The binder covers a patch of an EthD domain-containing protein from Periconia where helices lie beside a strand and the loop leading into it. The binder is a nanobody of 119 residues, with binding loops CDR1, CDR2 and CDR3. Every structure here is computed, and every change in binding is a prediction rather than a measurement.

Target: MSTSTAKPAVIITCLYPRVPEFSFNTDYYLSTHIPLAKELWGPLGMGRVSVAEVTGSPDYAYKITIEFKDLESWETALEDESTRRLGDDGKNFTNSKPVFIAGNVIG

Starting nanobody: EVQLVESGGGLVQPGGSLRLSCAASGFLDDTYRLSWVRQAPGKGLEWVSYITVLRGRTNYADSVKGRFTISRDNSKNTLYLQMNSLRAEDTASYYCAREDVLTPEIDVWGQGTLVTVSS

Predicted complex (target, then binder):
């Protein structure tokens, strides 16, 4: 259930660094990888996901904002066996290893 | 670039204690865990313990449970292994290692520090 009135307790920032020979298949990412993430992590507490192309930073090409129910849910998602499919799927759209940063919502 | 540098090894008597340190440089995001792995002379690698970056959850090999404690000081980006009640079979080179939880594999190794447990 998506609750438009509920504030998430945790926001996850996923960043894809610009690496040498950087490549990123955005069509695959949006049409296959993100739906897979929603399928696997939705039952584990994942909420809204926003994907943005970075405009000014030389260090990062894409940033994704992921809302999660709480930090425990995010930790559970990272350690769930099915999450290996998301990690393995990376080779199908990019040569960049993403960085994940979690934060508790305080405002 | 992430680098891991171990210290604190040495000679200790059976029943003694030793604390190993691993100074991490570079960025460690939520998807990593830090591990201690050891190699006894002439033997293969044996995983000892890990601690996760996200929430500091720990796990231990059965051979060290109750005797070893892994911990992390986030402010110093330093990993520790407190080793108590040491036994001769704990003699090994101890390595600090970084492992990605999403695609489990060790991708950064330290140089190792030698622990010798002997009378």
């Amino acid at each position: 259930m998506s609750t438009s009135t509920a504030k998430p307790a945790v926001i996850i920032t996923c960043l894809y660094p610009r690496v040498p020979e950087f490549s990123f298949n955005t069509d695959y990412y949006l049409s296959t990888h993100i739906p897979l993430a929603k399928e696997l992590w939705g039952p584990l507490g994942m909420g809204r996901v926003s994907v943005a192309e970075v405009t000014g930073s030389p260090d990062y090409a894409y940033k994704i904002t992921i809302e999660f129910k709480d930090l425990e849910s995010w930790e559970t998602a990272l350690e769930d066996e099915s999450t290996r499919r998301l990690g393995d799927d990376g080779k199908n759209f990019t040569n960049s290893k993403p960085v994940f940063i979690a934060g508790n919502v305080i405002g | 670039e992430v680098q891991l540098v171990e210290s604190g090894g040495g000679l200790v008597q059976p029943g003694g204690s030793l604390r190993l340190s691993c100074a991490a440089s570079g960025f460690l995001d939520d998807t990593y865990r830090l591990s201690w792995v050891r190699q006894a002379p002439g033997k293969g690698l044996e995983w000892v313990s890990y601690i996760t970056v996200l929430r500091g959850r720990t796990n231990y090999a059965d051979s060290v449970k109750g005797r070893f404690t892994i911990s992390r000081d986030n402010s110093k980006n330093t990993l520790y292994l407190q080793m108590n009640s040491l036994r001769a079979e704990d003699t090994a080179s101890y390595y600090c290692a970084r492992e990605d939880v999403l695609t489990p594999e060790i991708d950064v190794w330290g140089q190792g520090t030698l622990v010798t447990v002997s009378s």

Residues are numbered sequentially along each chain, not by an antibody scheme. On the target, the helices contribute W41, L71, E72, W74, E75, T76, L78, E79, T83, R84, G87 and D88, the loop K97 and P98, and the strand V99 to A102. All edits are in the nanobody. Each design is built on and compared with the template, the best design so far, which at first is the starting nanobody.

## Design 1: R55L

R55L, in CDR2, is predicted to strengthen binding. The starting nanobody has no reliable placement on the target, so the contacts of R55 are unknown. L55 rests against target L71, E72 and E75, and its backbone hydrogen-bonds to E75. Leucine plausibly suits the nonpolar surface formed by L71 and the glutamate stems. This design becomes the template.

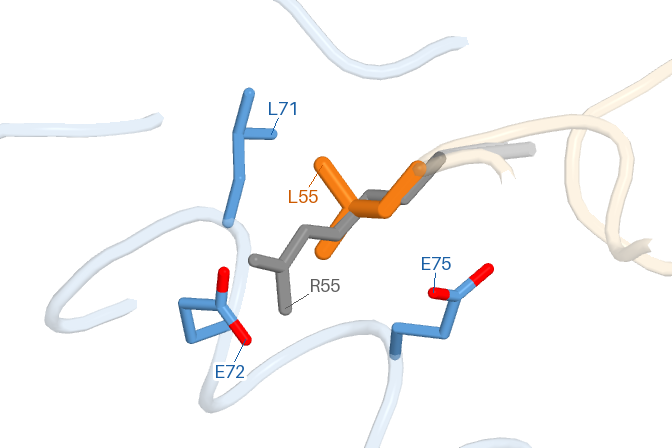
R55L near target L71, E72 and E75, with the old side chain in gray, the new one in orange and target residues in blue. Only one of the repeated predictions is pictured each time, with dashes for its possible hydrogen bonds; the discussion ignores those that don't recur across predictions.

## Design 2: R57D

With R57D, also in CDR2, predicted affinity falls. R57 forms salt bridges with target E72, E75 and E79, and hydrogen-bonds to T76 and the E72 backbone. With aspartate, the complex cannot be modelled with confidence. A negative charge facing this acidic cluster probably turns attraction into repulsion. The template keeps R57.

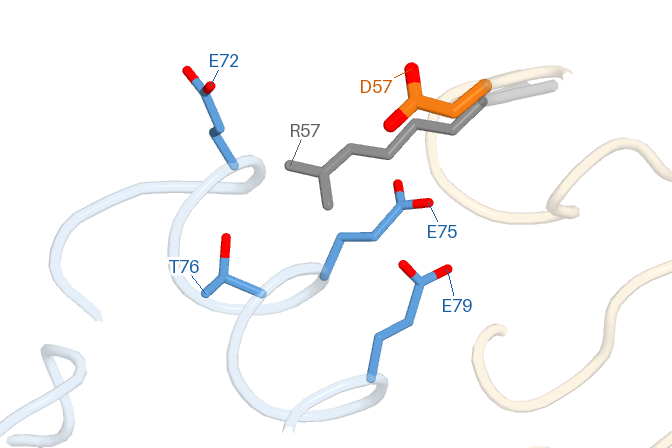
R57D near target E72, E75, T76 and E79.

## Design 3: T31M

T31M, in CDR1, leaves predicted binding essentially unchanged. Threonine and methionine both lie against target F100. Nearby binder residues gain contacts with target W74, F100 and I101, while binder L102 loses its contact with F100. The longer side chain seems to bring no net benefit and is not kept.

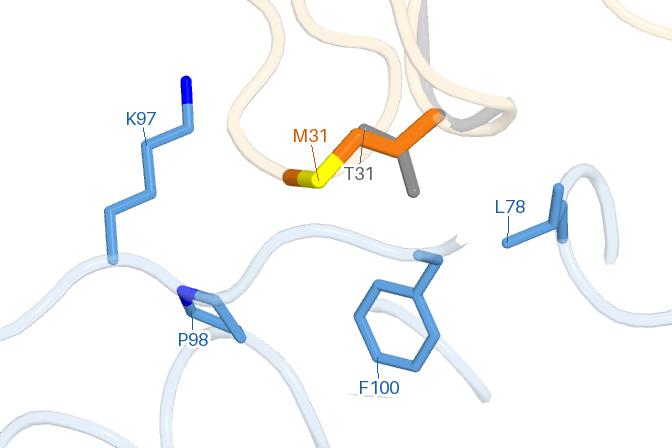
T31M near target L78, K97, P98 and F100.

## Design 4: D30V

The CDR1 edit D30V is predicted to stabilize the complex. D30 hydrogen-bonds to target W74 and the backbone of target A102, whereas V30 nestles among W74, F100, I101 and A102. A hydrophobic side chain probably fits these surroundings better than a carboxylate, which is costly to strip of water. Binder T31 also gains contact with target L78, although binder Y32 loses a hydrogen bond to K97. V30 joins the template.

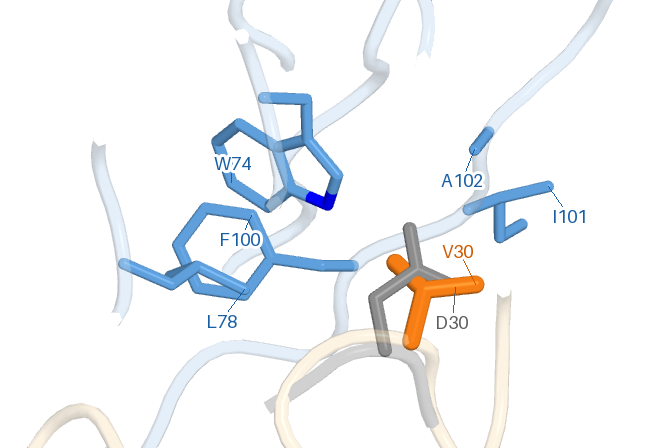
D30V near target W74, L78, F100, I101 and A102.

## Design 5: D29L

Next door, D29L is predicted to weaken binding sharply. D29 lies along target V99 and F100 and hydrogen-bonds to the F100 backbone. With leucine, no dependable binding geometry emerges. Despite its nonpolar neighbours, this position appears to need a polar group that can engage the strand backbone. D29 stays.

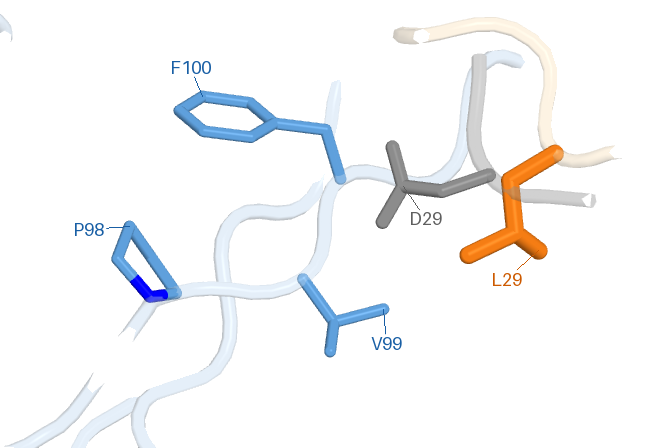
D29L near target P98, V99 and F100.

## Design 6: L55R

When L55R restores the original arginine, the modelled interaction gets weaker. The binder shifts, and position 55 leaves target L71, E72 and E75 to hydrogen-bond with T76 and E79. Binder D29 loses its hold on target F100, V30 leaves W74, and binder R33 approaches the like charge of target R84. The new polar contacts apparently do not repay these losses, and L55 is retained.

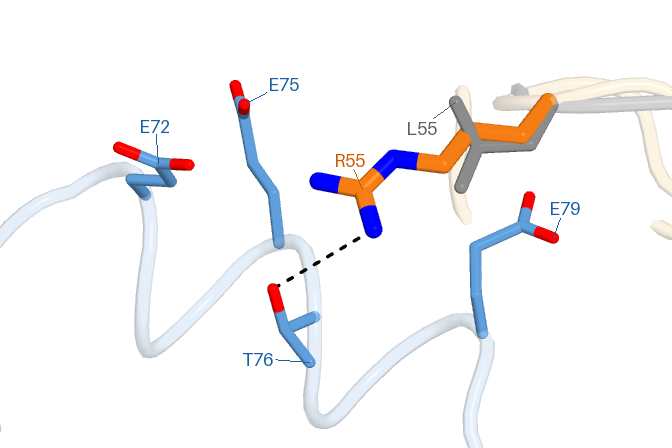
L55R near target E72, E75, T76 and E79, with the old binder laid onto the new pose.

## Design 7: T31G

Predicted affinity holds about steady with T31G. T31 sits against target L78 and F100, which glycine only grazes, and small gains and losses occur elsewhere. Since neither lengthening nor removing the side chain makes a clear difference, it probably contributes little. The template is unchanged.

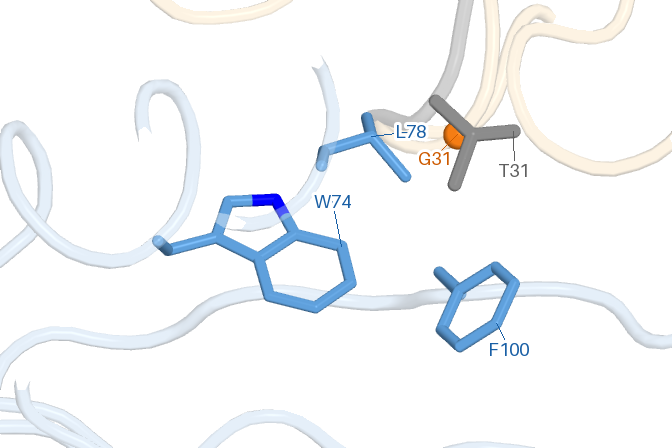
T31G near target W74, L78 and F100.

## Design 8: T52H

T52H, in CDR2, is predicted to destabilize the complex. T52 touches target E75 and hydrogen-bonds to it. Histidine touches both E75 and E79 but directs its hydrogen bond to E79. The bond to E75 may be the more valuable one, or the ring may be too bulky here. Threonine stays.

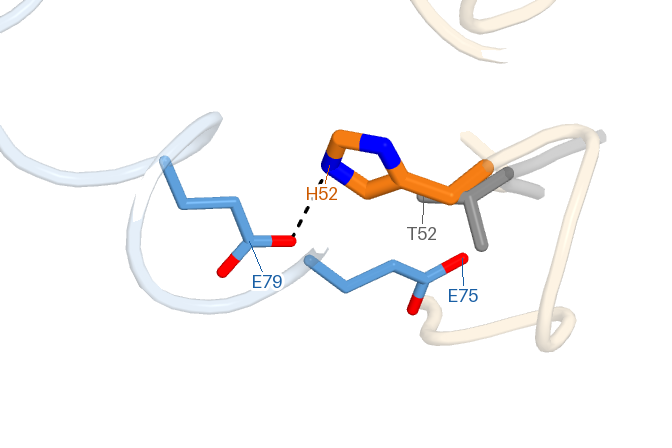
T52H near target E75 and E79.

## Design 9: L54D

Predicted affinity falls steeply with the CDR2 edit L54D. L54 leans on target E75. Aspartate reaches target L71 and makes a backbone hydrogen bond to E75, but it also puts a negative charge beside that glutamate. Repulsion, added to the loss of a hydrophobic side chain, is the likely cause. The edit is dropped.

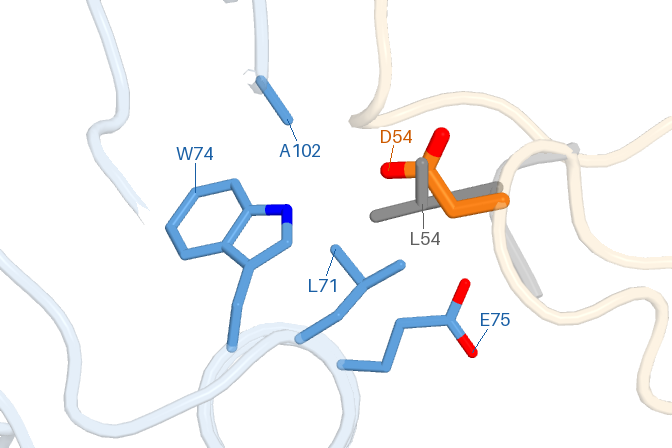
L54D near target L71, W74, E75 and A102.

## Design 10: L54T

L54T is also predicted to weaken binding, though less severely. Threonine keeps the contact with target E75, adds a backbone hydrogen bond to it and touches L71. Elsewhere, binder R57 loses its bond to the E72 backbone and binder T103 leaves target G87. Both replacements suggest that leucine's larger nonpolar surface matters, with negative charge an extra penalty. L54 remains.

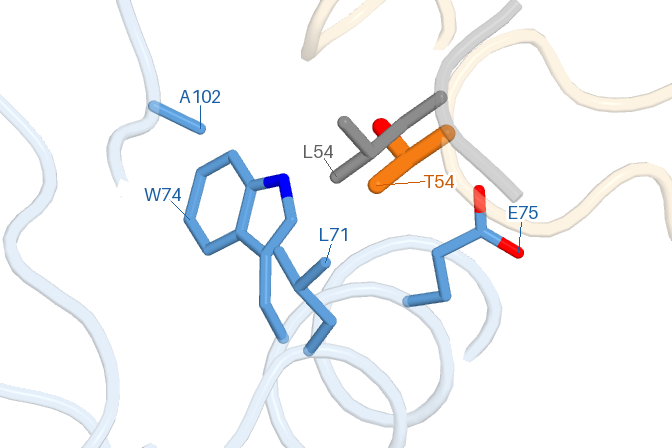
L54T near target L71, W74, E75 and A102.

## Design 11: L55E

The modelled interaction gets weaker with L55E. Glutamate preserves leucine's contacts with target L71 and E75, including the backbone hydrogen bond, but loses E72. As arginine also does worse than leucine, the site seems to prefer a nonpolar side chain to a charge of either sign. The template keeps L55.

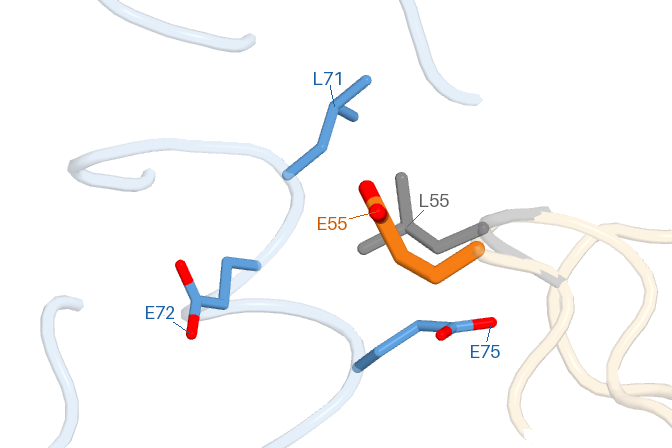
L55E near target L71, E72 and E75.

## Design 12: V101M

In CDR3, V101M is predicted to strengthen binding. Both side chains contact target L78, but binder L102 now reaches target W41, and binder T31 reaches W74. The longer, flexible methionine may help the loops settle onto this hydrophobic surface. M101 is carried forward.

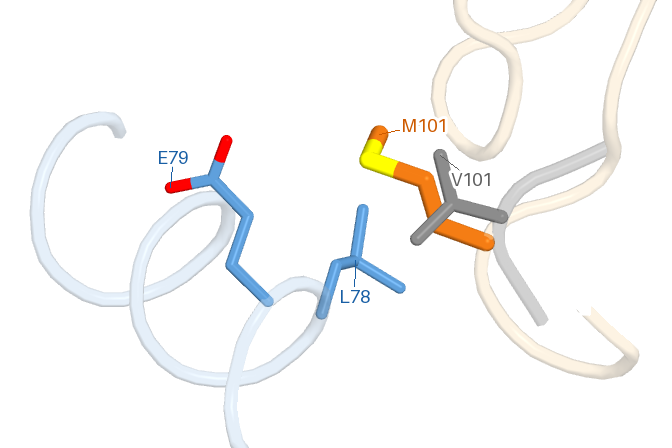
V101M near target L78 and E79.

## Design 13: T52V

T52V is predicted to destabilize the complex greatly. Valine resembles threonine in shape and touches target E75 and E79, but it has no hydroxyl to bond with E75. Binder D29 and V30 also lose their respective contacts with target F100 and W74. Histidine and valine both give up the bond to E75, which suggests that it helps seat the binder. T52 is retained.

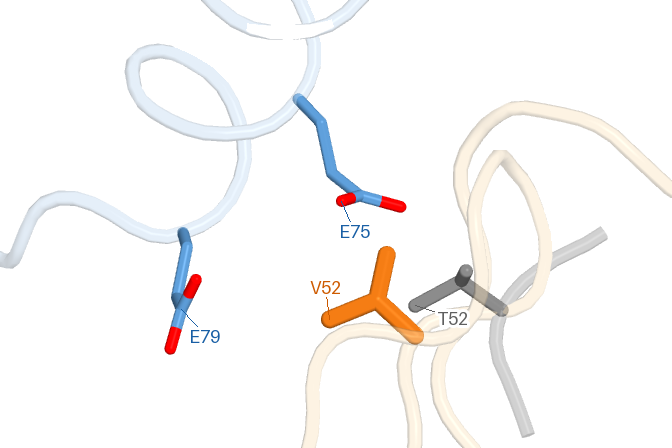
T52V near target E75 and E79.

## Design 14: T103I

The CDR3 edit T103I makes no appreciable difference to predicted affinity. Either side chain rests on target G87, and binder L54 gains a contact with L71. Here the threonine hydroxyl appears dispensable, but with no clear gain the template stays as it is.

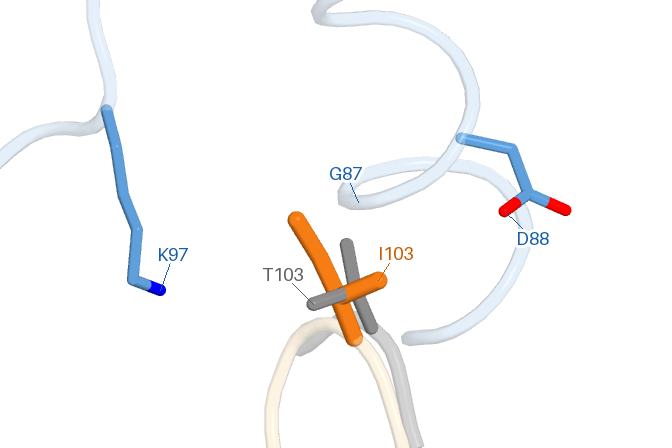
T103I near target G87, D88 and K97.

## Design 15: P104G

Predicted affinity rises with P104G, in CDR3. Proline presses against target R84, whereas glycine scarcely reaches it, and binder R33 comes close to that same positive charge. These contacts do not explain the gain, although glycine may let the loop relax. This design is the new template.

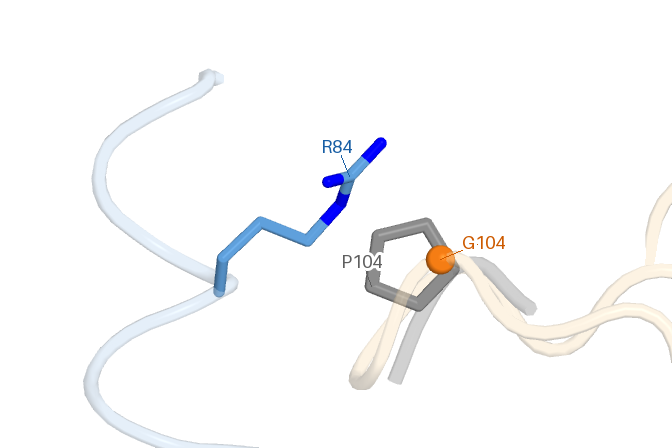
P104G near target R84.

## Design 16: G56V

G56V, in CDR2, is predicted to weaken binding. Neither residue makes lasting contact with the target, so the contacts offer no explanation. Glycine allows backbone angles that valine disfavors, and the loop may need them to position binder L55 and R57. G56 stays.

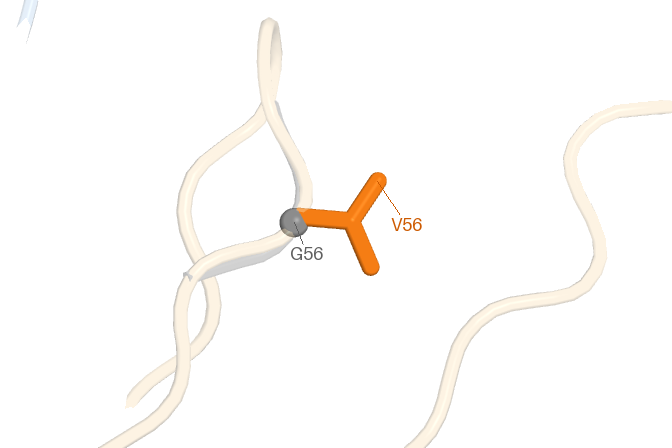
G56V, with no target residue close enough to be drawn.

## Design 17: L28I and T31S

With L28I and T31S together in CDR1, the modelled interaction gets stronger. Position 28 has no persistent target contact before or after. T31 touches target W74, L78 and F100, while serine keeps only F100, and binder M101 gains contact with target E79. The contacts give no clear reason for the gain, and neither edit can be credited alone. Both enter the template.

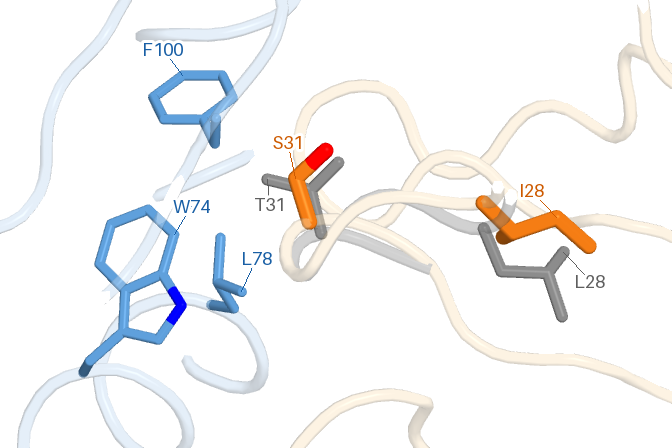
T31S and L28I, shown with target W74, L78 and F100.

## Design 18: T103Y and G104L

The CDR3 pair T103Y and G104L is predicted to destabilize the complex. Tyrosine extends the contact at target G87 to K97 and P98, and leucine lies against R84, which glycine hardly reaches. However, binder M101, L102 and Y32 lose contact with target E79, L78 and K97, respectively. The added bulk may displace the loop, but the effects of the two edits cannot be separated. Neither is kept.

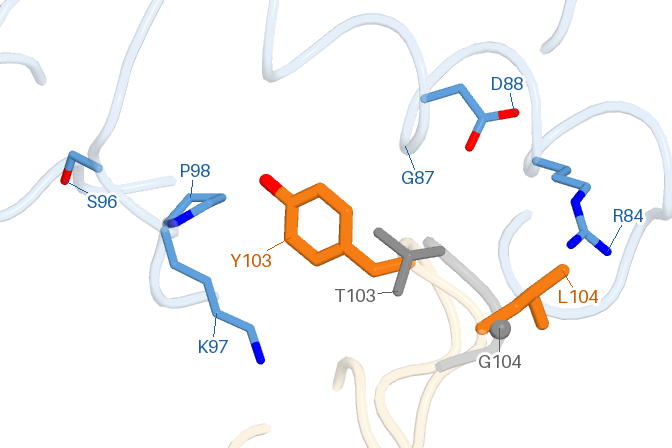
T103Y and G104L near target R84, G87, D88, S96, K97 and P98.

## The final design

Design 17 is the best overall, carrying L28I, D30V, T31S, R55L, V101M and P104G. It is predicted to bind far more strongly than the starting nanobody, and its interface is modelled with confidence.

Final nanobody: EVQLVESGGGLVQPGGSLRLSCAASGFIDVSYRLSWVRQAPGKGLEWVSYITVLLGRTNYADSVKGRFTISRDNSKNTLYLQMNSLRAEDTASYYCAREDMLTGEIDVWGQGTLVTVSS

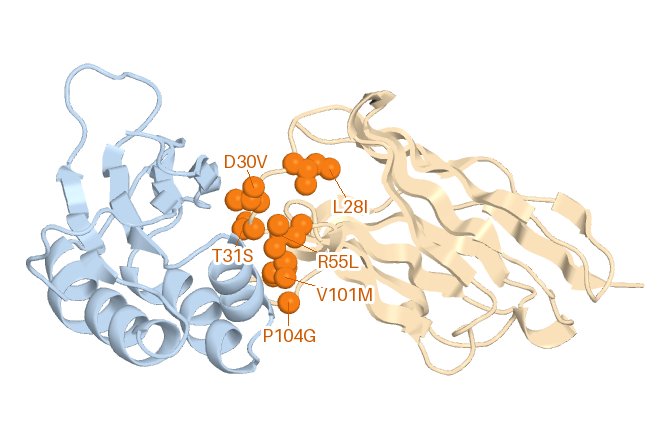
The final complex, with the target in pale blue, the binder in pale orange and side chains that differ from the start as orange spheres.

## What the target wants from a binder

The predictions favor hydrophobic side chains on the target's nonpolar surface: binder V30 among W74, F100, I101 and A102, M101 on L78, and binder L102 against W41, L78 and F100. Leucines are favored at binder positions 54 and 55, near target L71, even with glutamates close by.

Specific polar contacts appear to anchor this packing. Binder D29 bonds to the target F100 backbone, T52 bonds to E75, and R57 pairs with E75 and E79. In the final model, binder E99 also forms a salt bridge with target R84, and D100 and D107 do so with K97, although no edit tests these. Binder positions 31 and 103 tolerate some variation, while glycine is preferred at 56 and 104.

The predictions argue against negative charge at binder positions 54, 55 and 57, arginine at 55, and replacing D29 or T52 with residues that lose their hydrogen bonds. They also disfavor adding bulk at 103 and 104 together, even though it brings new contacts.